The target is a PLAT domain-containing protein from Streptomyces: MRLRSKSMLFVAASVAFLSATTITSASAATGVVLSAETTGAFGDAYVTFASRTYASKIEFRSVDTLADGHHARLRLITKRSNGVQATWPWRINYGGKGAQPEWTTSLTDKEGIAEVRLQVCRGEGDALINCVYSDWRSNGLA

The starting design is a 91-residue minibinder: MTVELKVDGLRVKVTKKNGRLRIEITPRDKTYRFKAIKQNSTSSVLVVVNEDSDSSSSSVGGIYIRAFRLPDGRYAVVIYYRGRHFEIEIA

Predicted structure:
């Protein structure tokens, strides 16, 4: 078992793992989890890859964590093998503190999807107040 | 299988049984009282990921949790609480 925290808490409480040694048979469709938090906004996403160029399912959740009249938003960022990054459409949570809407979509990049990360922001209108990125996660089929 | 973790005033108990993942989060002290929707004496959050589902989410008392079934049969759990978040992988 492995725990990650941006607030400095990393706990690798793990049974000696088969997960690294068994992923070769399960890599036909690789799934990765993204998450990030900043003041007033938390988000996570689950990305399922079907090929080097295709994320067949992306499940977003935005959480508004502050009662200040602003909104939370998030988007996926992708990176190609050559390092070129692409940004994808925002998902915006206008529901106020405690609202946690979800969205499901898919994504194709014919130049390849080598890595993905989530960008999470607090915003007002079109303005971004504070933002954070998740760690990058790799496409196991890239 | 059952694993228990203690994280920032929370006790996180994870049980994997019969193709289901159950996650129970309980506050470790009185300063983290959860507001249950039904106002009963229950002080924990329960999330279950069933065999026919890729994810499940729940929230109470400012705790936001989502659990995911990964393609290789492992699970990932994301927890947000008090301005911090945690990712847990479960075999």
């Amino acid at each position: 078992m492995r725990l990650r925290s941006k607030s400095m808490l990393f706990v690798a409480a793990s049974v000696a793992f088969l997960s690294a040694t068994t992923i070769t048979s399960a890599s036909a469709a690789t799934g990765v989890v993204l998450s990030a938090e900043t003041t007033g906004a938390f988000g996570d996403a689950y990305v399922t890859f079907a090929s080097r160029t295709y994320a067949s399912k992306i499940e977003f959740r935005s959480v508004d964590t502050l009662a200040d009249g602003h909104h939370a938003r998030l988007r996926l960022i992708t990176k190609r093998s050559n390092g070129v990054q692409a940004t994808w459409p925002w998902r915006i949570n206008y529901g106020g503190k405690g609202a946690q809407p979800e969205w499901t979509t898919s994504l194709t990049d014919k130049e390849g999807i080598a890595e993905v990360r989530l960008q999470v922001c607090r915003g007002e209108g079109d303005a971004l107040i504070n933002c954070v990125y998740s760690d990058w996660r790799s496409n196991g089929l890239a | 299988m059952t694993v228990e973790l203690k994280v920032d005033g929370l006790r996180v108990k994870v049980t994997k049984k019969n193709g289901r993942l159950r996650i129970e989060i309980t506050p470790r002290d009185k300063t983290y009282r959860f507001k249950a929707i039904k106002q009963n004496s229950t002080s924990s959050v329960l999330v279950v990921v069933n065999e026919d589902s890729d994810s499940s989410s729940s929230s109470v008392g400012g705790i936001y949790i989502r659990a995911f079934r990964l393609p290789d049969g492992r699970y990932a759990v994301v927890i947000y609480y008090r301005g911090r978040h945690f990712e847990i992988e479960i075999a």

The site is a β-sheet face where the target's nonpolar and aromatic V33, F42, Y46 and V63 lie among polar and charged residues such as S35, E37, D44, K57, E59 and R61. The binder meets it mainly with strands 6 to 8, and starts out touching the target's N-terminal segment too. Every structure and outcome here is a computed prediction, with no lab measurement behind it.

Each mutant is made from, and compared with, the best design so far, which I call the template. Mutations are always in the binder, and target residues are marked as such.

## Mutant 1: I37V

The I37V mutant's predicted affinity for the target is maintained. This strand 4 position loses a methyl group, and neither side chain makes steady contact with the target. The pose shifts without an apparent benefit, so the template keeps I37.

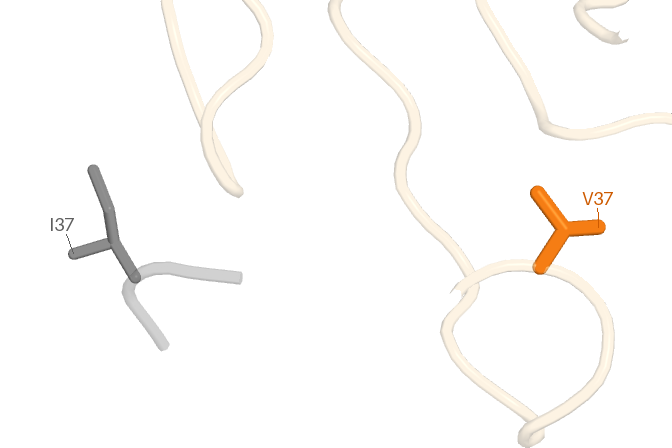
I37V, with the old binder laid onto the new pose and no target residue near enough to draw; close-ups show old side chains in gray, new ones in orange and target residues in blue. In every panel, a dashed line is a polar contact in that particular model; the text counts only contacts that most of the models share.

## Mutant 2: Y64K and I65V

If we introduce Y64K and I65V, what we see is much looser predicted binding. In strand 6, Y64 rests against target V63 and Q100, while I65 only grazes target R61. The mutant has no reliable pose to inspect. Trading a broad ring for a flexible, charged chain is a plausible cause, but I65V may contribute.

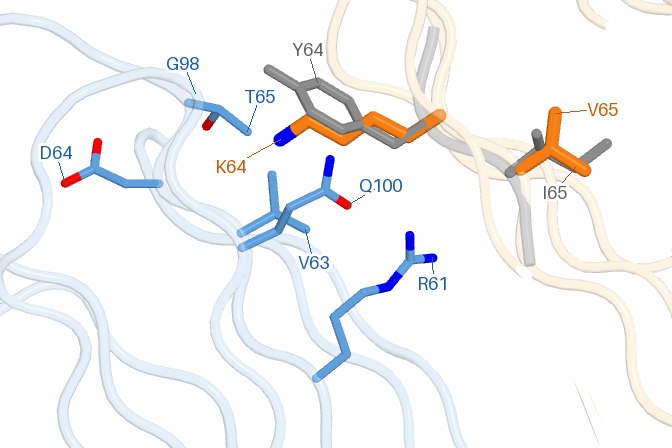
Y64K and I65V laid onto the earlier pose, near target R61, V63 and Q100.

## Mutant 3: S55P and R66A

Should the binder carry S55P and R66A, its affinity is expected to fall. Loop residue S55 hardly reaches target E59, but R66 in strand 6 forms salt bridges with target D44 and E59, despite the like charge of target R61 nearby. The mutant's placement is uncertain. Alanine cannot form those bridges, and proline may also distort the loop.

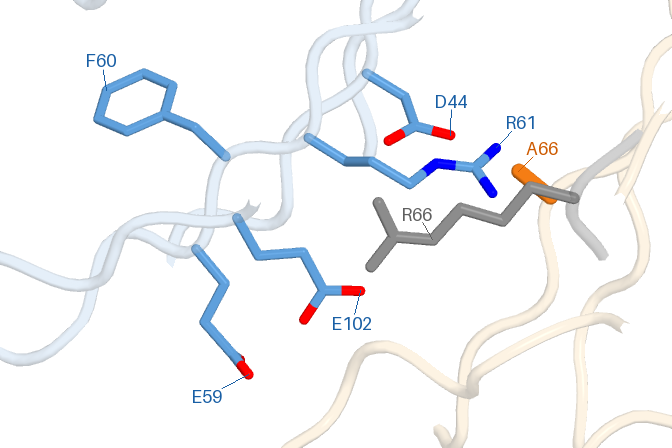
R66A beside target D44, E59, R61 and E102.

## Mutant 4: A76W and V78Y

The A76W/V78Y mutant's computed affinity drops sharply. In strand 7, A76 sits against target V33, and V78 against target S35 and F42. No convincing complex emerges with the aromatics in place. My reading is that the sheets are too close here to admit both large rings.

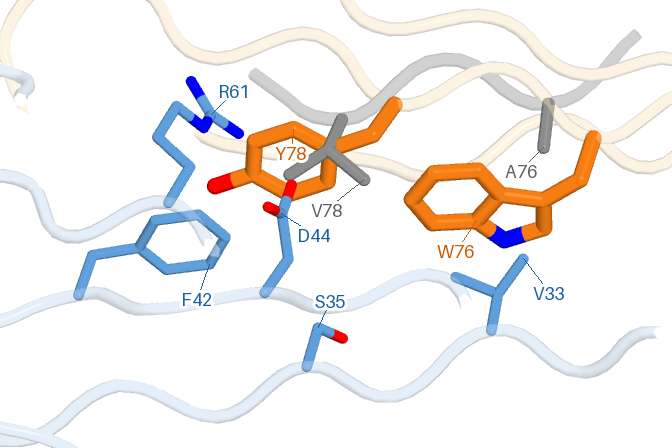
A76W and V78Y opposite target V33, S35, F42 and D44.

## Mutant 5: S59I and Y64F

With S59I and Y64F, we see looser modelled binding. The binder's loop residue S59 hydrogen-bonds to target Q100, which Y64 also touches. Both mutations remove a hydroxyl from this polar edge, and the pose becomes uncertain. Phenylalanine keeps the ring, but we cannot tell whether it would be tolerated alone.

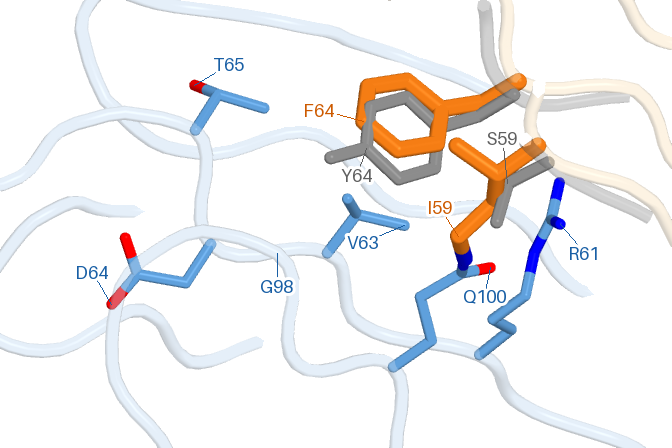
S59I and Y64F near target V63, G98 and Q100.

## Mutant 6: A91L

Should the binder carry A91L, its predicted affinity holds steady. The C-terminal residue has no lasting target contact as either alanine or leucine, so the extra hydrophobic surface seems to go unused. The template is unchanged.

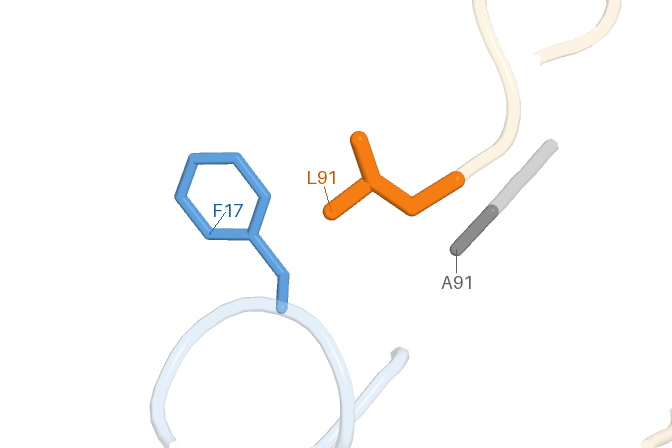
A91L with target F17.

## Mutant 7: V3L and V78T

The V3L/V78T mutant's predicted affinity increases. In strand 1, L3 gives up the contact V3 had with target M1. T78 trades valine's packing on target S35 and F42 for packing and a hydrogen bond with target D44, and binder R66 gains a hydrogen bond to the backbone of target E59.

Threonine keeps valine's strand-friendly branched shape and adds a hydroxyl, which suits a neighboring carboxylate. That is the likelier explanation, though neither mutation is tested alone. Both go into the template.

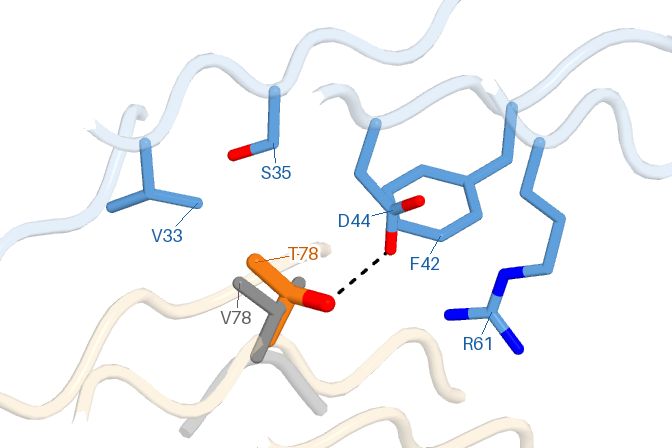
V78T among target S35, F42 and D44.

## Mutant 8: I65W and Y80T

If we introduce I65W and Y80T, predicted binding becomes much looser. Y80 in strand 7 lies across target E37, F42 and T65, whereas I65 is marginal to the interface. The mutant cannot be placed with confidence. Threonine is probably too short to cover that patch, and the bulky tryptophan may disturb strand 6.

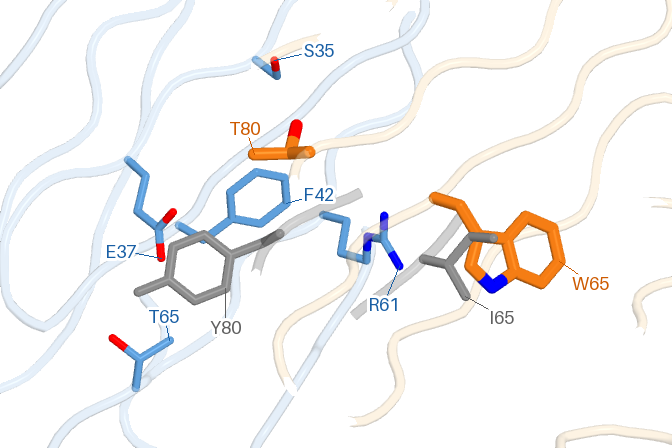
I65W and Y80T with target E37, F42, R61 and T65.

## Mutant 9: S44N

Should the binder carry S44N, its affinity is expected to hold steady. Neither serine nor asparagine at this loop position engages the target consistently, so the amide has no partner in this pose. The template keeps S44.

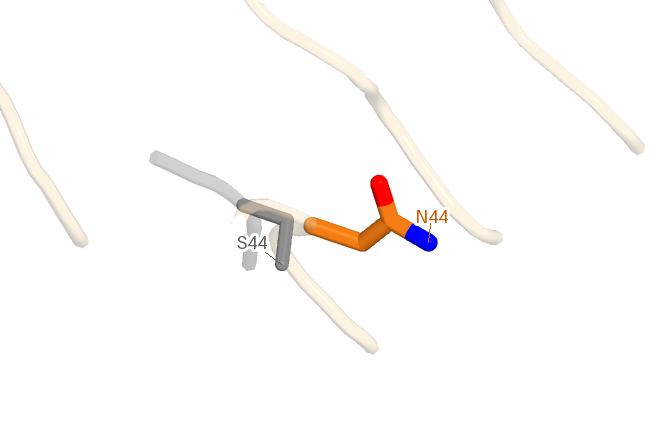
S44N, with no target residue near enough to draw.

## Mutant 10: Y64W and I88A

The Y64W/I88A mutant's modelled affinity decreases greatly, and its pose is unreliable. Tryptophan may fit poorly where Y64 meets target V63 and Q100. I88 in strand 8 has no steady target contact in this template, but cutting it back to alanine could weaken the binder's own packing.

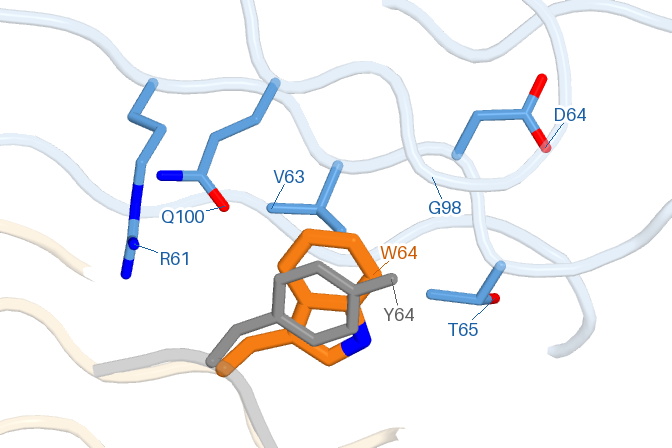
Y64W beside target V63, G98 and Q100.

## Mutant 11: S44N and V48L

With S44N and V48L, we see much tighter predicted binding. The pose shifts, and the previously idle position 44 now packs against target Y46 and hydrogen-bonds to target T48, while its backbone bonds to target E59. Its loop neighbors join in: the backbone of T42 bonds to target K57, and S43 and V45 engage target E59. In exchange, the binder loses salt bridges from D54 to target K57 and from R66 to target E102, plus R66's bond to the target E59 backbone.

Position 48 in strand 5 makes no steady target contact before or after. Since S44N alone changes little, V48L matters, perhaps by repositioning the loop from within the binder. Whether it would suffice alone is untested. Both join the template.

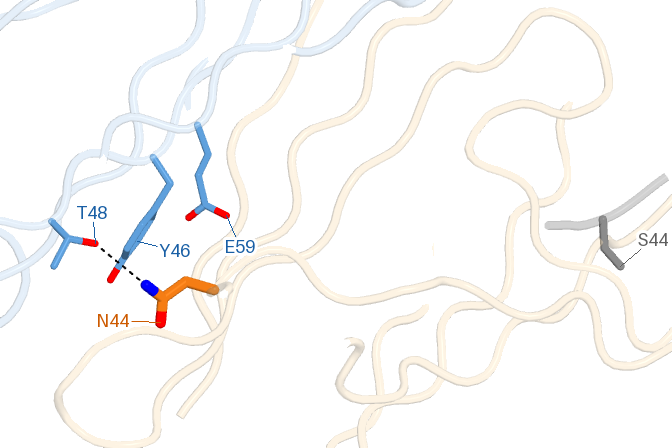
S44N with target Y46, T48 and E59, the old binder laid onto the new pose.

## Mutant 12: P71E

Should the binder carry P71E, its predicted affinity rises. Proline in this loop simply rests on target T30 and G31. Glutamate packs against target A29, T30 and Y46, and hydrogen-bonds to target Y46, T48 and the G31 backbone. A carboxylate on a long arm seems well suited to these hydroxyl and backbone donors.

Binder N44 also gains a bond to target K57, and R66 regains its salt bridge with target E102, although R69 loses a backbone bond to target Y46. P71E is carried forward.

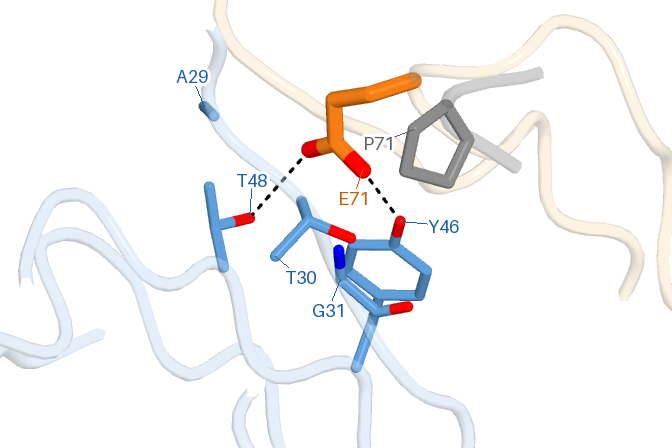
P71E among target A29, T30, G31, Y46 and T48.

## Mutant 13: G61L and I65P

The G61L/I65P mutant's computed affinity falls steeply. Loop position 61 stays off the target and position 65 still just brushes target R61, but the pose moves. Binder Y64 gains contacts with target R61 and T65, while E71 loses its bonds to target G31 and T48, and R66 stops packing on target E102. Proline lacks the backbone NH a strand uses for pairing, and replacing glycine restricts a loop, so I suspect backbone strain.

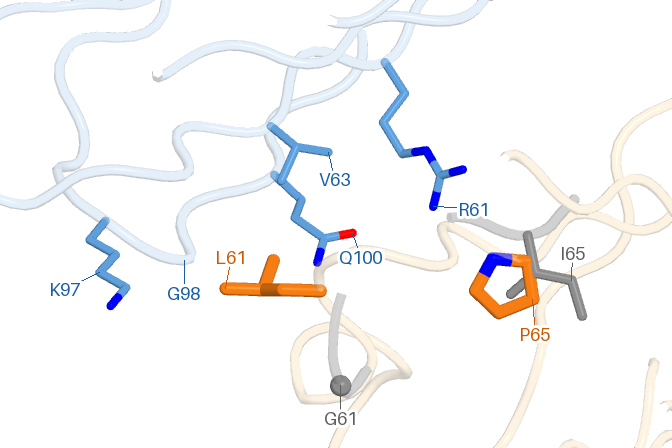
G61L and I65P near target R61, V63 and Q100, the old binder laid onto the new pose.

## Mutant 14: V60E and I65P

If we introduce V60E and I65P, we see looser predicted binding. Loop position 60 has no steady target contact either way, and P65 remains marginal. Despite some gains, including a Y64 backbone bond to target R61, binder E71 slips from target A29 and G31, and R66 again loses packing on target E102. The similar losses in both proline mutants cast suspicion on I65P without isolating it.

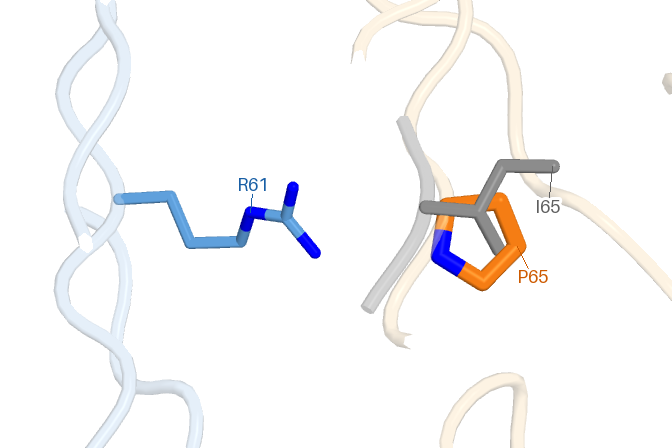
I65P beside target R61, the old binder laid onto the new pose.

## Mutant 15: S58A and E71D

Should the binder carry S58A and E71D, its affinity is expected to fall a long way. A58 loses the loop serine's hydrogen bond to target Q100, and D71 is left with only a backbone bond to target Y46. The pose shifts, bringing binder D54 back to target K57 but costing T42, S43 and N44 contacts with target K57, E59 and Y46. Aspartate has the same charge as glutamate but probably lacks the reach, although S58A may share the blame.

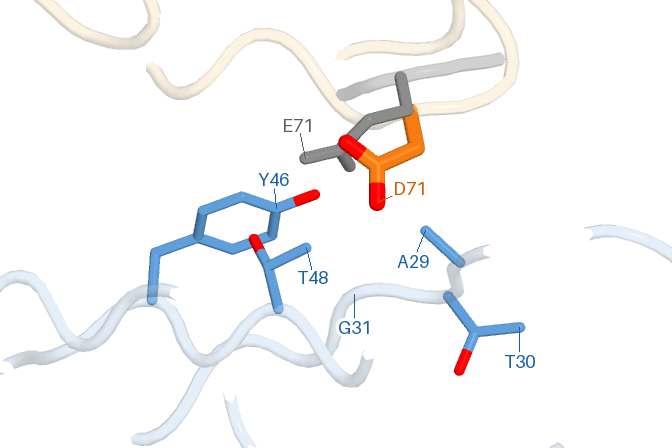
E71D with target G31, Y46 and T48, the old binder laid onto the new pose.

## Mutant 16: Q39V and L70F

The Q39V/L70F mutant's predicted affinity decreases. Loop position 39 has no steady target contact in either form. In strand 6, F70 keeps leucine's contact with target Y46 and adds target G31 and V32, but neighboring E71 loses its bond to target T48. The ring may be nudging the glutamate, or V39 may affect the binder's fold.

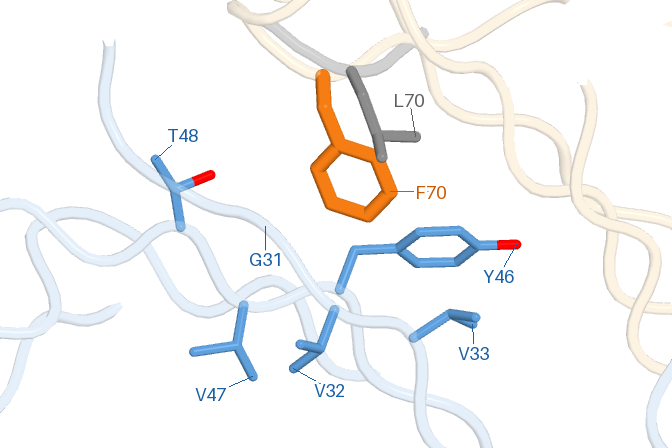
L70F against target G31, V32 and Y46, the old binder laid onto the new pose.

## Mutant 17: Y64H

With Y64H alone, we see much looser modelled binding. Tyrosine lies against target V63, G98 and Q100, whereas histidine leaves that patch to bond with target E37 and touch target F42. As the pose shifts, binder N44 loses its bond to target T48 and R66 its bridge to target E102, and new contacts with target R61 and D44 do not compensate. This single mutation suggests that tyrosine's particular fit helps hold the binder in register.

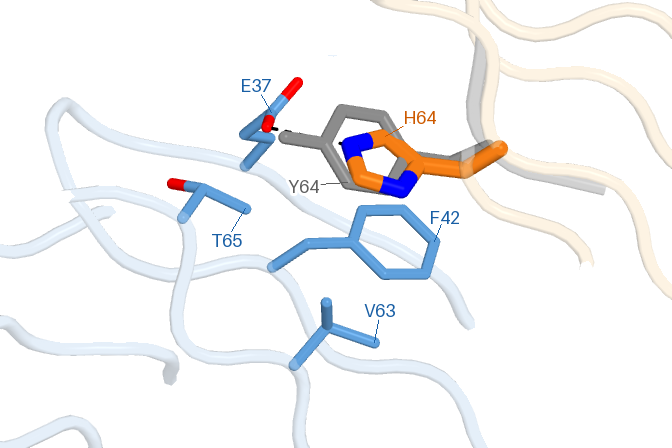
Y64H with target E37, F42, V63 and T65, the old binder laid onto the new pose.

## Mutant 18: N18D and L70F

Should the binder carry N18D and L70F, its predicted affinity stays about level. Loop position 18 remains off the interface. F70 spreads over target G31, V32, V33 and Y46, and binder H85 and E87 pick up target K6 and R4, but E71 loses contacts with target T30 and G31. In both L70F mutants, then, extra packing comes with a cost at E71, though the contacts don't clearly explain their different outcomes. The template keeps N18 and L70.

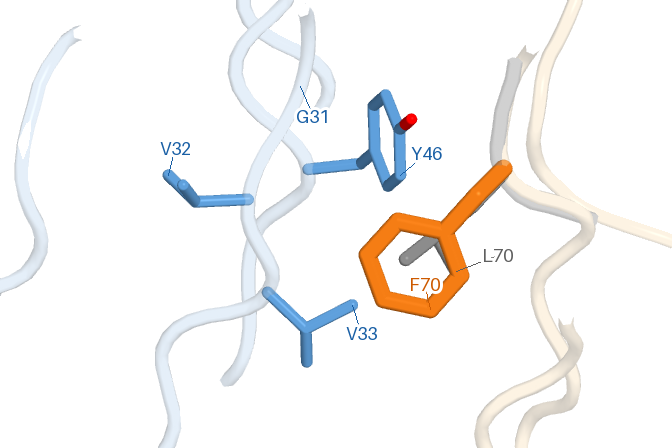
L70F against target G31, V32, V33 and Y46, the old binder laid onto the new pose.

## Mutant 19: V45T and R84M

The V45T/R84M mutant's computed affinity decreases. In the loop, T45 replaces valine's packing on target E59 with hydrogen bonds to it. In strand 8, M84 loses arginine's faint contact with target E37. Binder H85 also loses its backbone bond to target E37, and R66 its packing on target E102. The new bonds may not repay those losses, or methionine may suit the acidic surroundings less well. The mutations cannot be separated, and neither is kept.

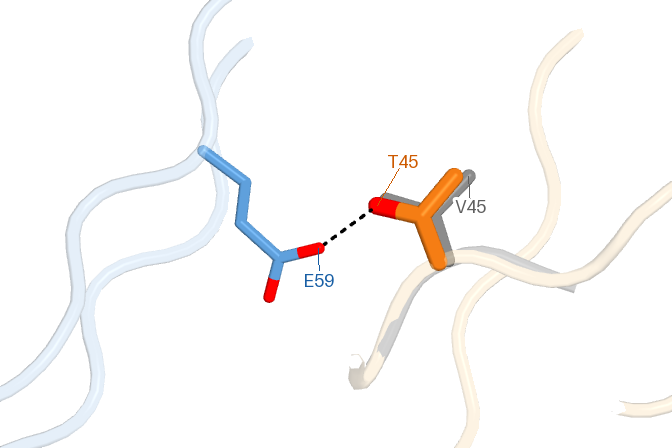
V45T beside target E59.

## What the predictions favor

The best design is mutant 12, carrying V3L, S44N, V48L, P71E and V78T. It has a confidently modelled interface and is predicted to bind far better than the starting design.

Its sequence is: MTLELKVDGLRVKVTKKNGRLRIEITPRDKTYRFKAIKQNSTSNVLVLVNEDSDSSSSSVGGIYIRAFRLEDGRYAVTIYYRGRHFEIEIA

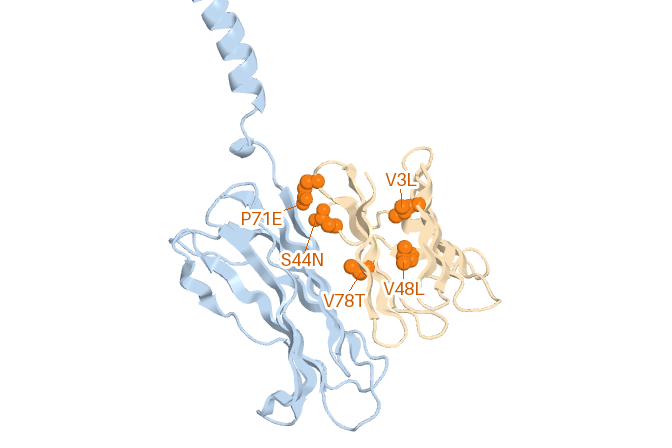
The final complex, with the target in pale blue, the binder in pale orange and the side chains that differ from the start as orange spheres.

The predictions favor a binder with well-fitted aromatics on the sheet and polar groups around them. The best-supported choices are tyrosine at 64, against target V63, G98 and Q100, and glutamate at 71, reaching target G31, Y46 and T48. Loop 42 to 45 hydrogen-bonds along target T48, K57 and E59, with asparagine at 44 supported by leucine at 48.

Paired mutations also point toward arginine at 66 for target D44 and E102, a small hydroxyl side chain at 78 for target D44, tyrosine at 80 over target F42, and serine at 58 for target Q100. Binder F68 covers target V33 and Y46, while H85 and E87 engage target S35, E37 and R137, though these are never mutated.

The predictions argue against replacing Y64, crowding 76 and 78 with large rings, putting proline in strand 6, and shortening the side chains at 66, 71 or 80. Extra contacts nearby appear to offer little when they pull E71 away from its partners.